Recognition of an archaeal DUF1284 domain-containing protein by an antibody Fv

Target: MEKKLSKYEIELRPHHVLRYINYIKNPKANHFAEFRKIKGDFHSDKLVKHWINTLKSLFENPKLRFKYVQGIDSICKKCEHNKECHDKDHEYYKIVKKADKDAIKNILELEFGKVYTAKFLWELFRRKGWL

Starting antibody: VH: DVQLQESGPSLVKPSQTLSLTCSVTGDSIASGYWSWIRKFPGNRLEYMGYVFFFGFTFYNPSLKSRISITRDTSKNQYYLDLNSVTTEDTATYYCANGGLAYWGQGTLVTVSA VL: DIVLTQSPATLSVTPGNSVSLSCRASQSVGTSLHWYQQKSHESPRLLIKAASTLMSGIPSRFSGSGSGTDFTLSINSVETEDFGMYFCQQRYDGSYTFGGGTKLEIK

Structure prediction before any mutation:
């Protein structure tokens, strides 16, 4: 990971984090296949690897800092479908925006914009029984 | 306004699979997480498990290997399968959203020979 | 699993009086503790989320307090519609266990 003032603040959308739980439990599954039902959604191996490496770094580095965001996150910056995910009129935008709000509020019980440590995330996953 | 409705058989024989459907209106199961809960005779509630919007599940350890929760987002339905049932699985079964703010009306399933 | 112990098992009260229901957790659950009411022949109804947050549409005579291991649901001036079962539930770990319940009945 890059080393700057912002290097300790990875930005993540909630559903990118929750999908990583599924990857840990089922690494051979196609973890983005569900989006194919939303017409035209597909992800390259390069994006999938970037998503994996970003989330894996949180599990390897307990002092790494991150925050939840509603807009473009560290994963989205390298996504070939970035325009579609962030076009307010696109069907996919509405679905994922609702999913992120539900996830932060009802699943994670955390807050957008607040900085958390990777260790806090590990402890949350363990106590929820997700890992 | 979110509404949930359970459907399925009211009588299941021992050793069979109990299969229930939850039909959801007023919200999409493509987001959040969705639960099954049961209430035994004697007013004991048991949380059975949930399915996340992307298909990930978590099951109560007392039920693991017997329970499966799946979904069909195109029908806005999610499902409970409980394998190898016994008379001790006789209960009222509820579906509910993940926050447990909205519950179905419940369906009594009796396991009897 | 985190065990939730509710007391008393049964609470008899004359309408107009105030009551408190106890829920104790076998280990800390922070504020991830929720209260439900279930009347005869109805589905459970979420009253209080996260120890103290009153759900929309629930009368203000209901309130919740506590954190960690000791939690209280309070009903100020019980009304006849309040009789029934009350359950606590923790969501701190993923087992989402319920307490055994307190029956609130007319004295």
């Amino acid at each position: 990971m890059e080393k700057k003032l912002s290097k300790y603040e990875i930005e993540l959308r909630p559903h990118h984090v929750l999908r990583y739980i599924n990857y840990i439990k089922n690494p051979k599954a196609n973890h983005f296949a569900e989006f194919r039902k939303i017409k035209g959604d597909f992800h390259s191996d390069k994006l999938v690897k970037h998503w994996i490496n970003t989330l894996k770094s949180l599990f390897e580095n307990p002092k790494l800092r991150f925050k939840y965001v509603q807009g473009i996150d560290s994963i989205c910056k390298k996504c070939e479908h970035n325009k579609e995910c962030h076009d307010k009129d696109h069907e996919y935008y509405k679905i994922v925006k609702k999913a992120d709000k539900d996830a932060i509020k009802n699943i994670l019980e955390l807050e957008f914009g607040k900085v958390y440590t990777a260790k806090f995330l590990w402890e949350l996953f363990r106590r929820k029984g997700w890992l | 306004d979110v509404q949930l409705q359970e459907s399925g058989p009211s009588l299941v024989k021992p050793s069979q699979t109990l299969s229930l459907t939850c039909s959801v209106t007023g919200d999409s199961i493509a987001s959040g997480y969705w639960s099954w809960i049961r209430k035994f005779p004697g007013n004991r509630l048991e949380y059975m498990g949930y399915v996340f919007f992307f298909g990930f599940t978590f099951y109560n350890p007392s039920l693991k290997s017997r329970i499966s929760i799946t979904r069909d987002t195109s029908k806005n339905q999610y499902y409970l399968d409980l394998n190898s049932v016994t008379t001790e699985d006789t209960a009222t079964y509820y579906c509910a959203n993940g926050g447990l703010a909205y519950w179905g009306q419940g369906t009594l399933v009796t396991v009897s020979a | 699993d985190i065990v939730l112990t509710q007391s008393p098992a049964t609470l008899s009260v004359t309408p107009g009086n105030s009551v408190s229901l106890s829920c104790r957790a076998s280990q800390s659950v922070g504020t991830s503790l929720h209260w439900y009411q279930q009347k005869s022949h109805e589905s459970p109804r979420l009253l209080i989320k996260a120890a103290s947050t009153l759900m929309s549409g629930i009368p203000s005579r209901f309130s919740g307090s506590g954190s960690g291991t000791d939690f209280t649901l309070s009903i100020n001036s019980v009304e006849t519609e309040d009789f029934g079962m009350y359950f606590c539930q923790q969501r701190y770990d993923g087992s989402y266990t319920f307490g055994g319940g307190t029956k609130l009945e007319i004295k």

The site was mostly helical. Hydrophobic L18, I21, A99 and I107 lay among charged and polar residues such as K98, D102 and N106, with R127, K128 and W130 at the C-terminal end. Antibody residues are marked heavy or light and numbered sequentially along each chain; unmarked residues belong to the target. All structures and effects on binding were computed, not measured, and may be mistaken.

1. The first candidate combined heavy F58M, in CDR-H2, with light Y92W, in CDR-L3. The phenylalanine had grazed K128 and G129, while the tyrosine lay against R127 and made a backbone hydrogen bond with it. The model judged the pair more likely to bind, and it became the running best. The methionine brushed W130, and the tryptophan kept both R127 contacts. A broader ring may suit arginine, but neither swap was isolated.

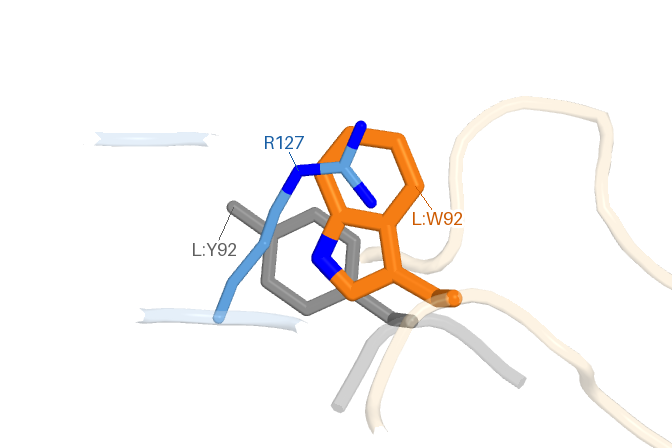
Light Y92W beside R127, with the old side chain gray, the new one orange and target residues blue, as in all close-ups. Each close-up shows one of several predicted models, with close polar atoms joined by dashes; the text goes by what most predictions agree on, which may be fewer bonds.

2. Heavy F56L replaced a CDR-H2 ring resting on L18, I21, N22 and W130. Binding became more likely, by the model, and the swap was kept. Leucine touched I21 and K25, while heavy F52 gained I21 and heavy Y50 hydrogen-bonded to W130. The smaller hydrophobic group perhaps let its neighbours settle.

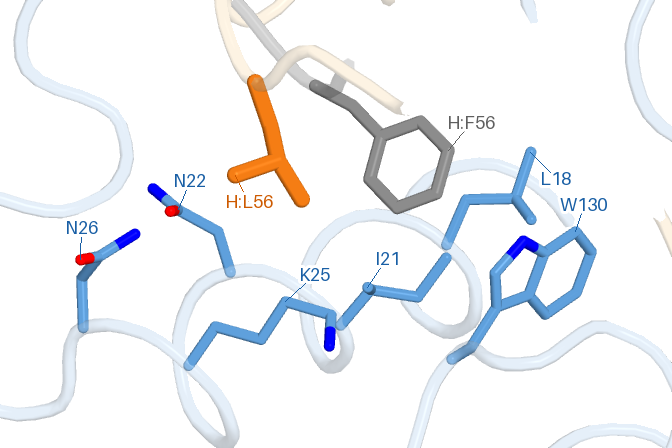
Heavy F56L with L18, I21, N22, K25 and W130.

3. Heavy G32L, L56R, M58Y and G99L came together. The glycines had skimmed D102 and N106 respectively; the leucine and methionine both touched K25. This candidate was far less likely to bind, by the model. The new leucines packed against D102 and N106, and the tyrosine only grazed K128. The arginine put positive charge beside K25, a plausible source of repulsion.

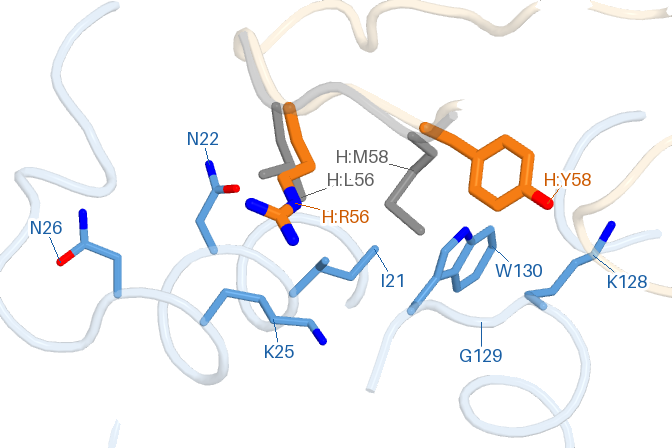
Heavy L56R and M58Y with I21, N22, K25 and K128.

4. Next came heavy Y33F, F54N and L56F with light W92Y. Heavy Y33 had hydrogen-bonded to the N106 backbone, heavy F54 covered L18, R19 and N22, heavy L56 met I21 and K25, and light W92 met R127. The model found binding less likely. The N106 bond disappeared, and the asparagine, though bonded to the H15 backbone, left L18 and N22. Lost packing and the reversal of the favorable heavy F56L may both have contributed.

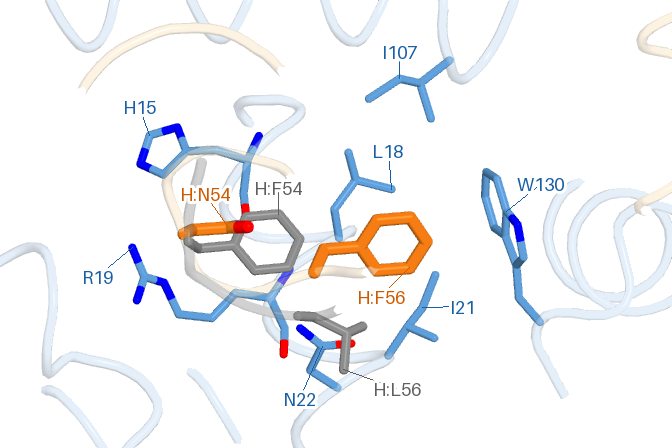
Heavy L56F and F54N with H15, L18, R19, I21 and N22, the old binder laid onto the new pose.

5. Light S32Y and G94R replaced a CDR-L1 serine hydrogen-bonded to E109 and a CDR-L3 glycine grazing R127 and K128. The predicted likelihood of binding hardly moved, and the running best stood. The tyrosine gave up the E109 bond, while the arginine packed on K128 and bonded backbone to backbone with R127. Gains and losses apparently cancelled.

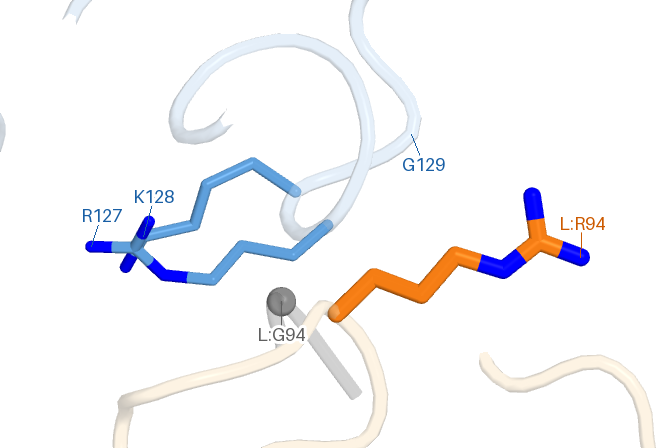
Light G94R with R127, K128 and G129.

6. Heavy G32Y enlarged a CDR-H1 residue that had only skimmed D102. By the model, the candidate was about as likely to bind, and it was set aside. The ring lay against K98 and D102, but covering charged residues may cost as much in displaced water as it returns.

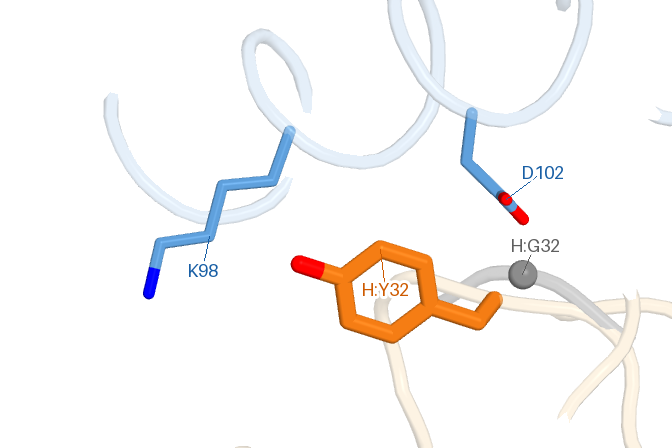
Heavy G32Y with K98 and D102.

7. Light W92Y and D93N altered the residue resting on R127 and its neighbour, which brushed R127 through G129. The model saw little difference, so neither was kept. Tyrosine preserved both R127 contacts and asparagine remained peripheral, suggesting that either ring could serve here.

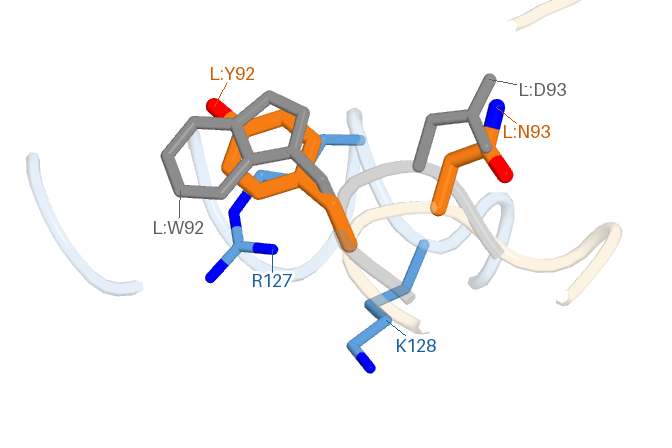
Light W92Y and D93N with R127 and K128.

8. Heavy G99L added a side chain in CDR-H3, where glycine had grazed N106. Binding was about as likely as before, by the model, and glycine stayed. Leucine packed against N106, but heavy Y33 lost its bond to that residue's backbone, probably an even exchange.

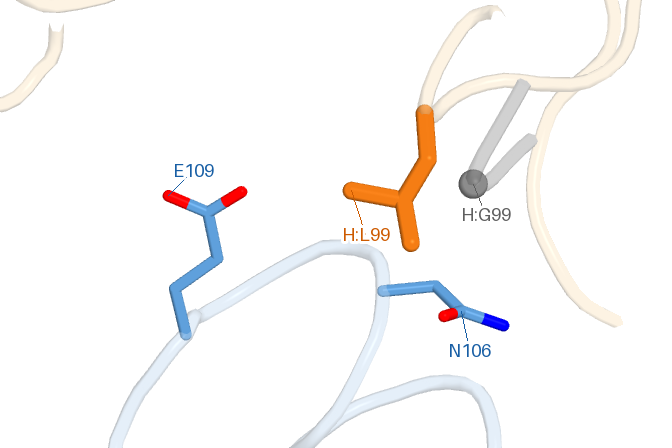
Heavy G99L with N106 and E109.

9. This candidate carried heavy S31Q and L56A with light S32R and K49E. Heavy S31 had skimmed the helix around K98, heavy L56 touched I21 and K25, light S32 bonded to E109, and light K49, in the framework, bonded to K105 and N106. The model rated it far less likely to bind. New salt bridges joined the arginine to E109 and the glutamate to K105. However, the arginine also approached positive R127 and K128, and alanine no longer reached I21, which may have outweighed them.

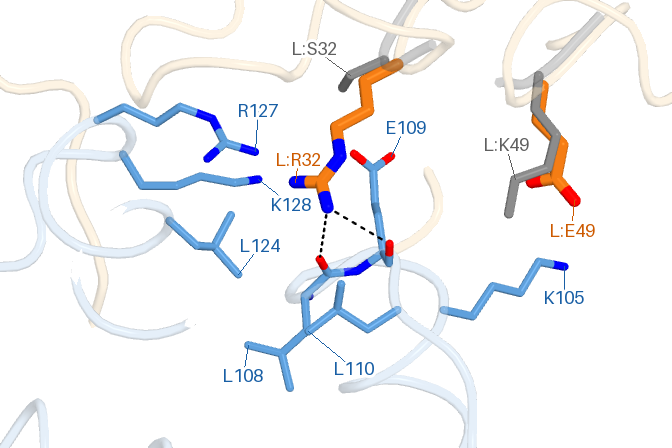
Light S32R and K49E with K105, E109, R127 and K128.

10. Heavy Y33L and G55D were joined by light D93N and Y96R. Heavy Y33 had bonded to N106 and packed on I107, heavy G55 had no steady contact, and both light residues grazed K128. The candidate was more likely to bind, by the model, and became the running best. Leucine retained I107 and made a backbone hydrogen bond with D102, while the arginine took over bonding to the N106 backbone. Heavy S31 also engaged I95 and K98; the aspartate and asparagine contributed little contact. This redistribution may explain the gain, though no swap was isolated.

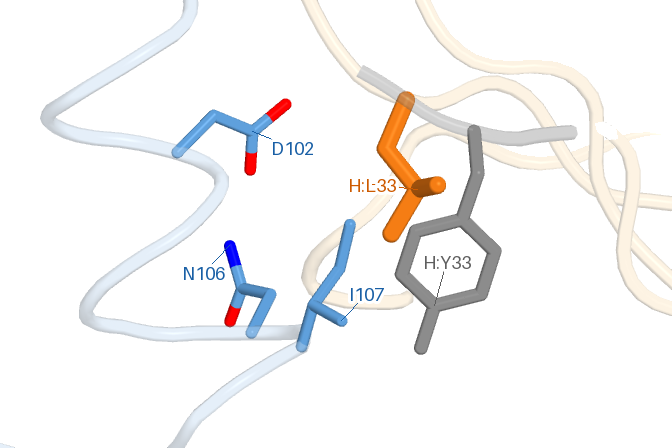
Heavy Y33L with D102, N106 and I107.

11. Heavy G32E, F54N and G98N were tried with light R91V. Both glycines had lain near D102, the phenylalanine covered L18 and R19, and the arginine made a backbone bond with K128. Binding became far less likely, by the model, which could not place the antibody reliably. Any explanation was therefore tentative, although glutamate near D102 and a lost hydrophobic ring were plausible liabilities.

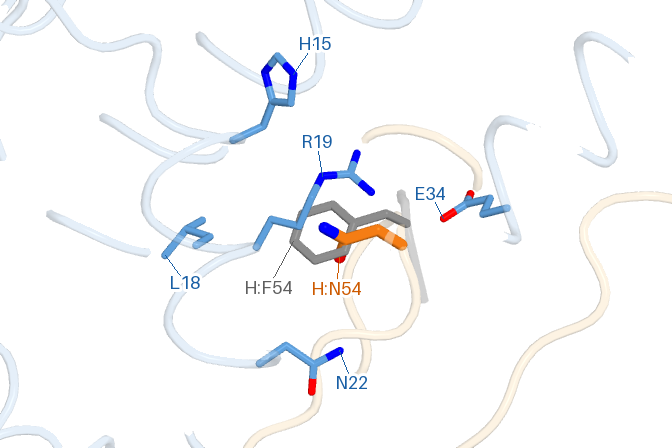
Heavy F54N with H15, L18, R19 and N22.

12. Heavy D27E lengthened the CDR-H1 acid paired with K98, and light G94Q replaced a glycine bonded backbone to backbone with K128. The model left the chance of binding essentially unchanged, and the running best remained. Glutamate kept the salt bridge and added packing, while glutamine lost the backbone bond. Either acid seemed able to serve K98.

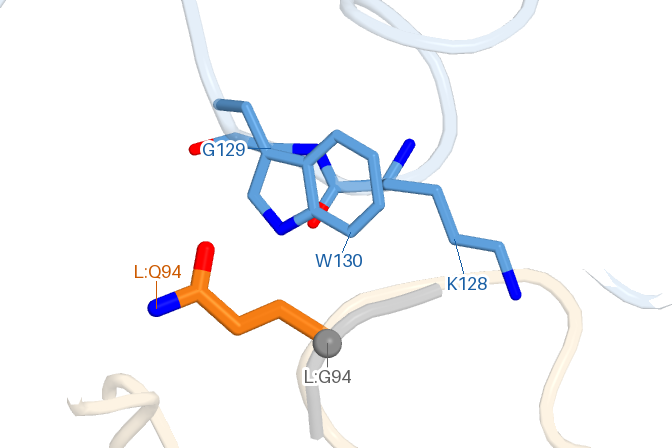
Light G94Q with K128, G129 and W130.

13. Heavy F52L, F54L and L56W accompanied light R91G. Heavy F52 had spanned L18, A99, A103 and I107, heavy F54 covered L18 and R19, heavy L56 met I21, and light R91 bonded to K128. The result was far less likely to bind, by the model. The K128 bond survived, but the new leucines kept only I107 and R19, and tryptophan met N22 instead of I21. Hydrophobicity without the matching shape was probably insufficient.

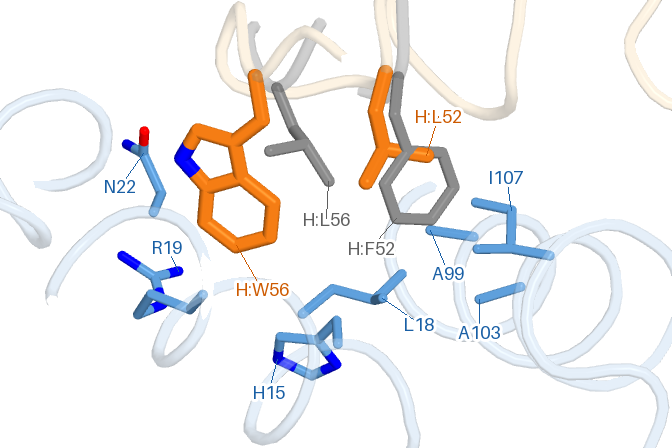
Heavy L56W and F52L with L18, N22, A99, A103 and I107.

14. Heavy S31Q, L33N and G98Y were combined with light W92Q. The serine had bonded to the I95 and A99 backbones, the leucine packed on I107, the glycine grazed D102 and N106, and the tryptophan lay on R127. The model made binding far less likely and gave no dependable arrangement of the complex. Crowding or lost packing might have been responsible, but no contacts could be read.

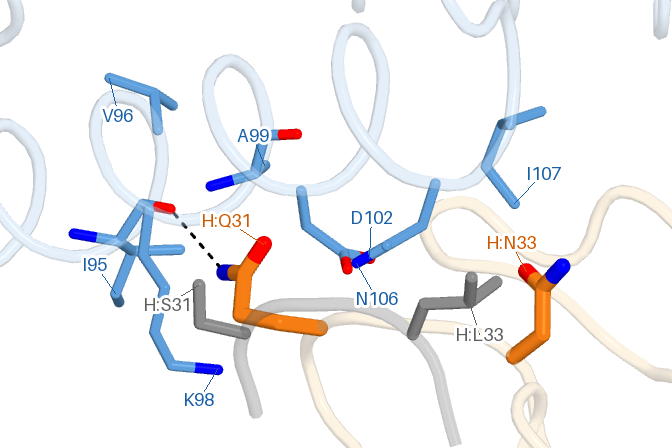
Heavy S31Q and L33N with I95, A99, D102 and I107.

15. Light R91W changed a CDR-L3 residue whose backbone bonded to K128. It was neither more nor less likely to bind, by the model, and was not adopted. Tryptophan kept the bond and added packing on N106 and E109, polar residues that perhaps offered a ring little reward.

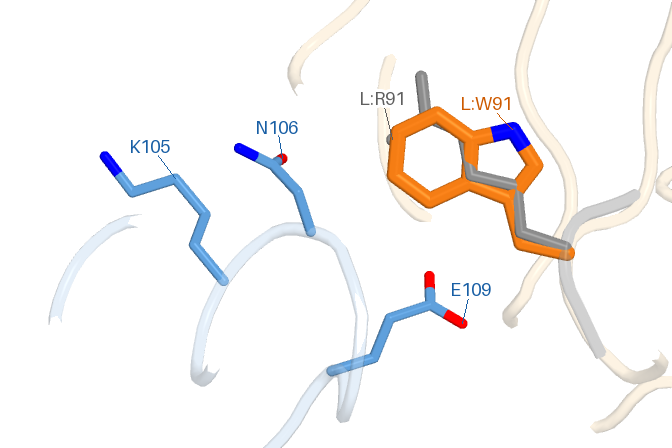
Light R91W with K105, N106 and E109.

16. Heavy S28T, S31R and F53Y came with light N93D. Heavy S28 had grazed K98, heavy S31 bonded to I95 and A99, heavy F53 covered H15, I95, V96 and A99, and light N93 brushed R127 and K128. By the model, this candidate was less likely to bind. Tyrosine kept the packing and added a hydrogen bond to R19. The arginine, however, lost the serine's bonds, and heavy D27 lost its K98 salt bridge, losses that probably dominated.

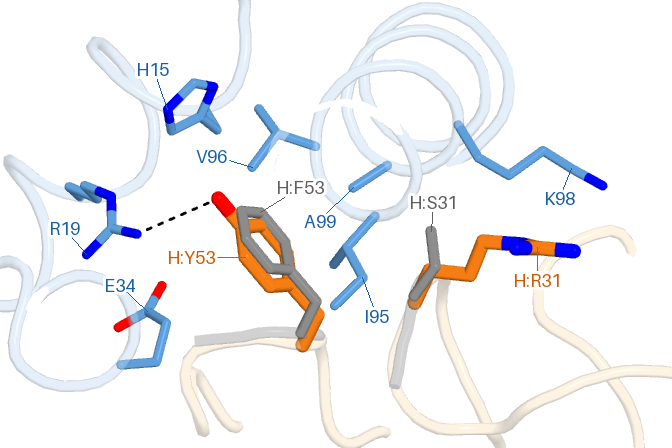
Heavy F53Y and S31R with H15, R19, I95, K98 and A99.

17. Heavy A30S, L33Y and M58F were paired with light W92Y. The alanine had grazed I95, the leucine engaged D102 and I107, the methionine rested on W130, and the tryptophan on R127. The model judged the candidate far less likely to bind. Heavy Y33 traded the D102 bond for one to N106, heavy F58 only brushed W130, and heavy F52 left A103. These modest changes did not fully explain so large a fall.

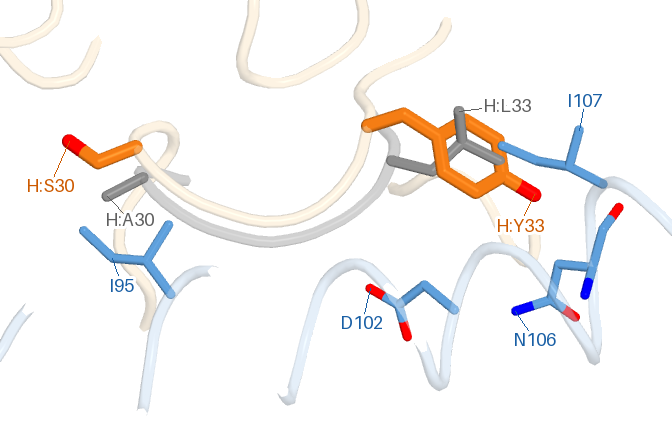
Heavy L33Y and A30S with I95, D102, N106 and I107.

Candidate 10 was the overall best, far more likely to bind than the starting antibody, by the model, and with a confidently predicted interface. It carried heavy Y33L, G55D, F56L and F58M, and light Y92W, D93N and Y96R.

Final antibody: VH: DVQLQESGPSLVKPSQTLSLTCSVTGDSIASGLWSWIRKFPGNRLEYMGYVFFFDLTMYNPSLKSRISITRDTSKNQYYLDLNSVTTEDTATYYCANGGLAYWGQGTLVTVSA VL: DIVLTQSPATLSVTPGNSVSLSCRASQSVGTSLHWYQQKSHESPRLLIKAASTLMSGIPSRFSGSGSGTDFTLSINSVETEDFGMYFCQQRWNGSRTFGGGTKLEIK

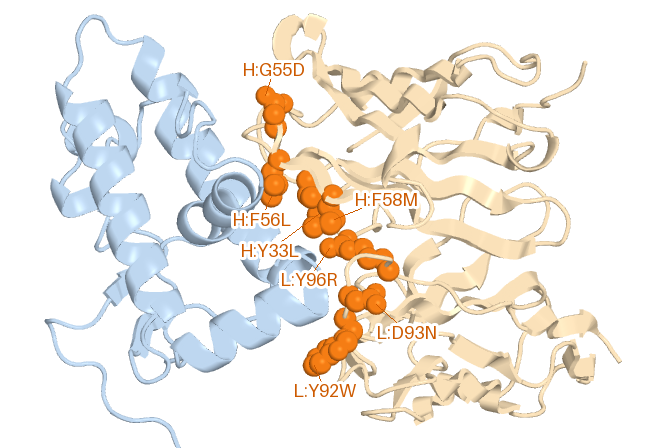
The final complex, target pale blue and antibody pale orange, with side chains that differ from the start as orange spheres.

The predictions favored a hydrophobic CDR-H2, with aromatic rings at heavy 52, 53 and 54 covering H15, L18, R19, A99, A103 and I107. Beside them, they favored flexible nonpolar groups: leucine at heavy 56 on I21, the only gain traced to a single swap, leucine at heavy 33 on I107, and methionine at heavy 58 on W130. Around this centre stood an acid at heavy 27 for K98, a small hydrogen-bonding serine at heavy 31, light S32 and H34 for E109, arginine at light 96 for the N106 backbone, and a ring at light 92 for R127.

Extra bulk alone at heavy 32, heavy 99 or light 91 brought no predicted benefit. On the evidence of combined swaps, the predictions argued against shrinking the CDR-H2 rings, enlarging heavy 31 or 98, and placing arginine at heavy 56 or light 32, close to the target's own positive charges.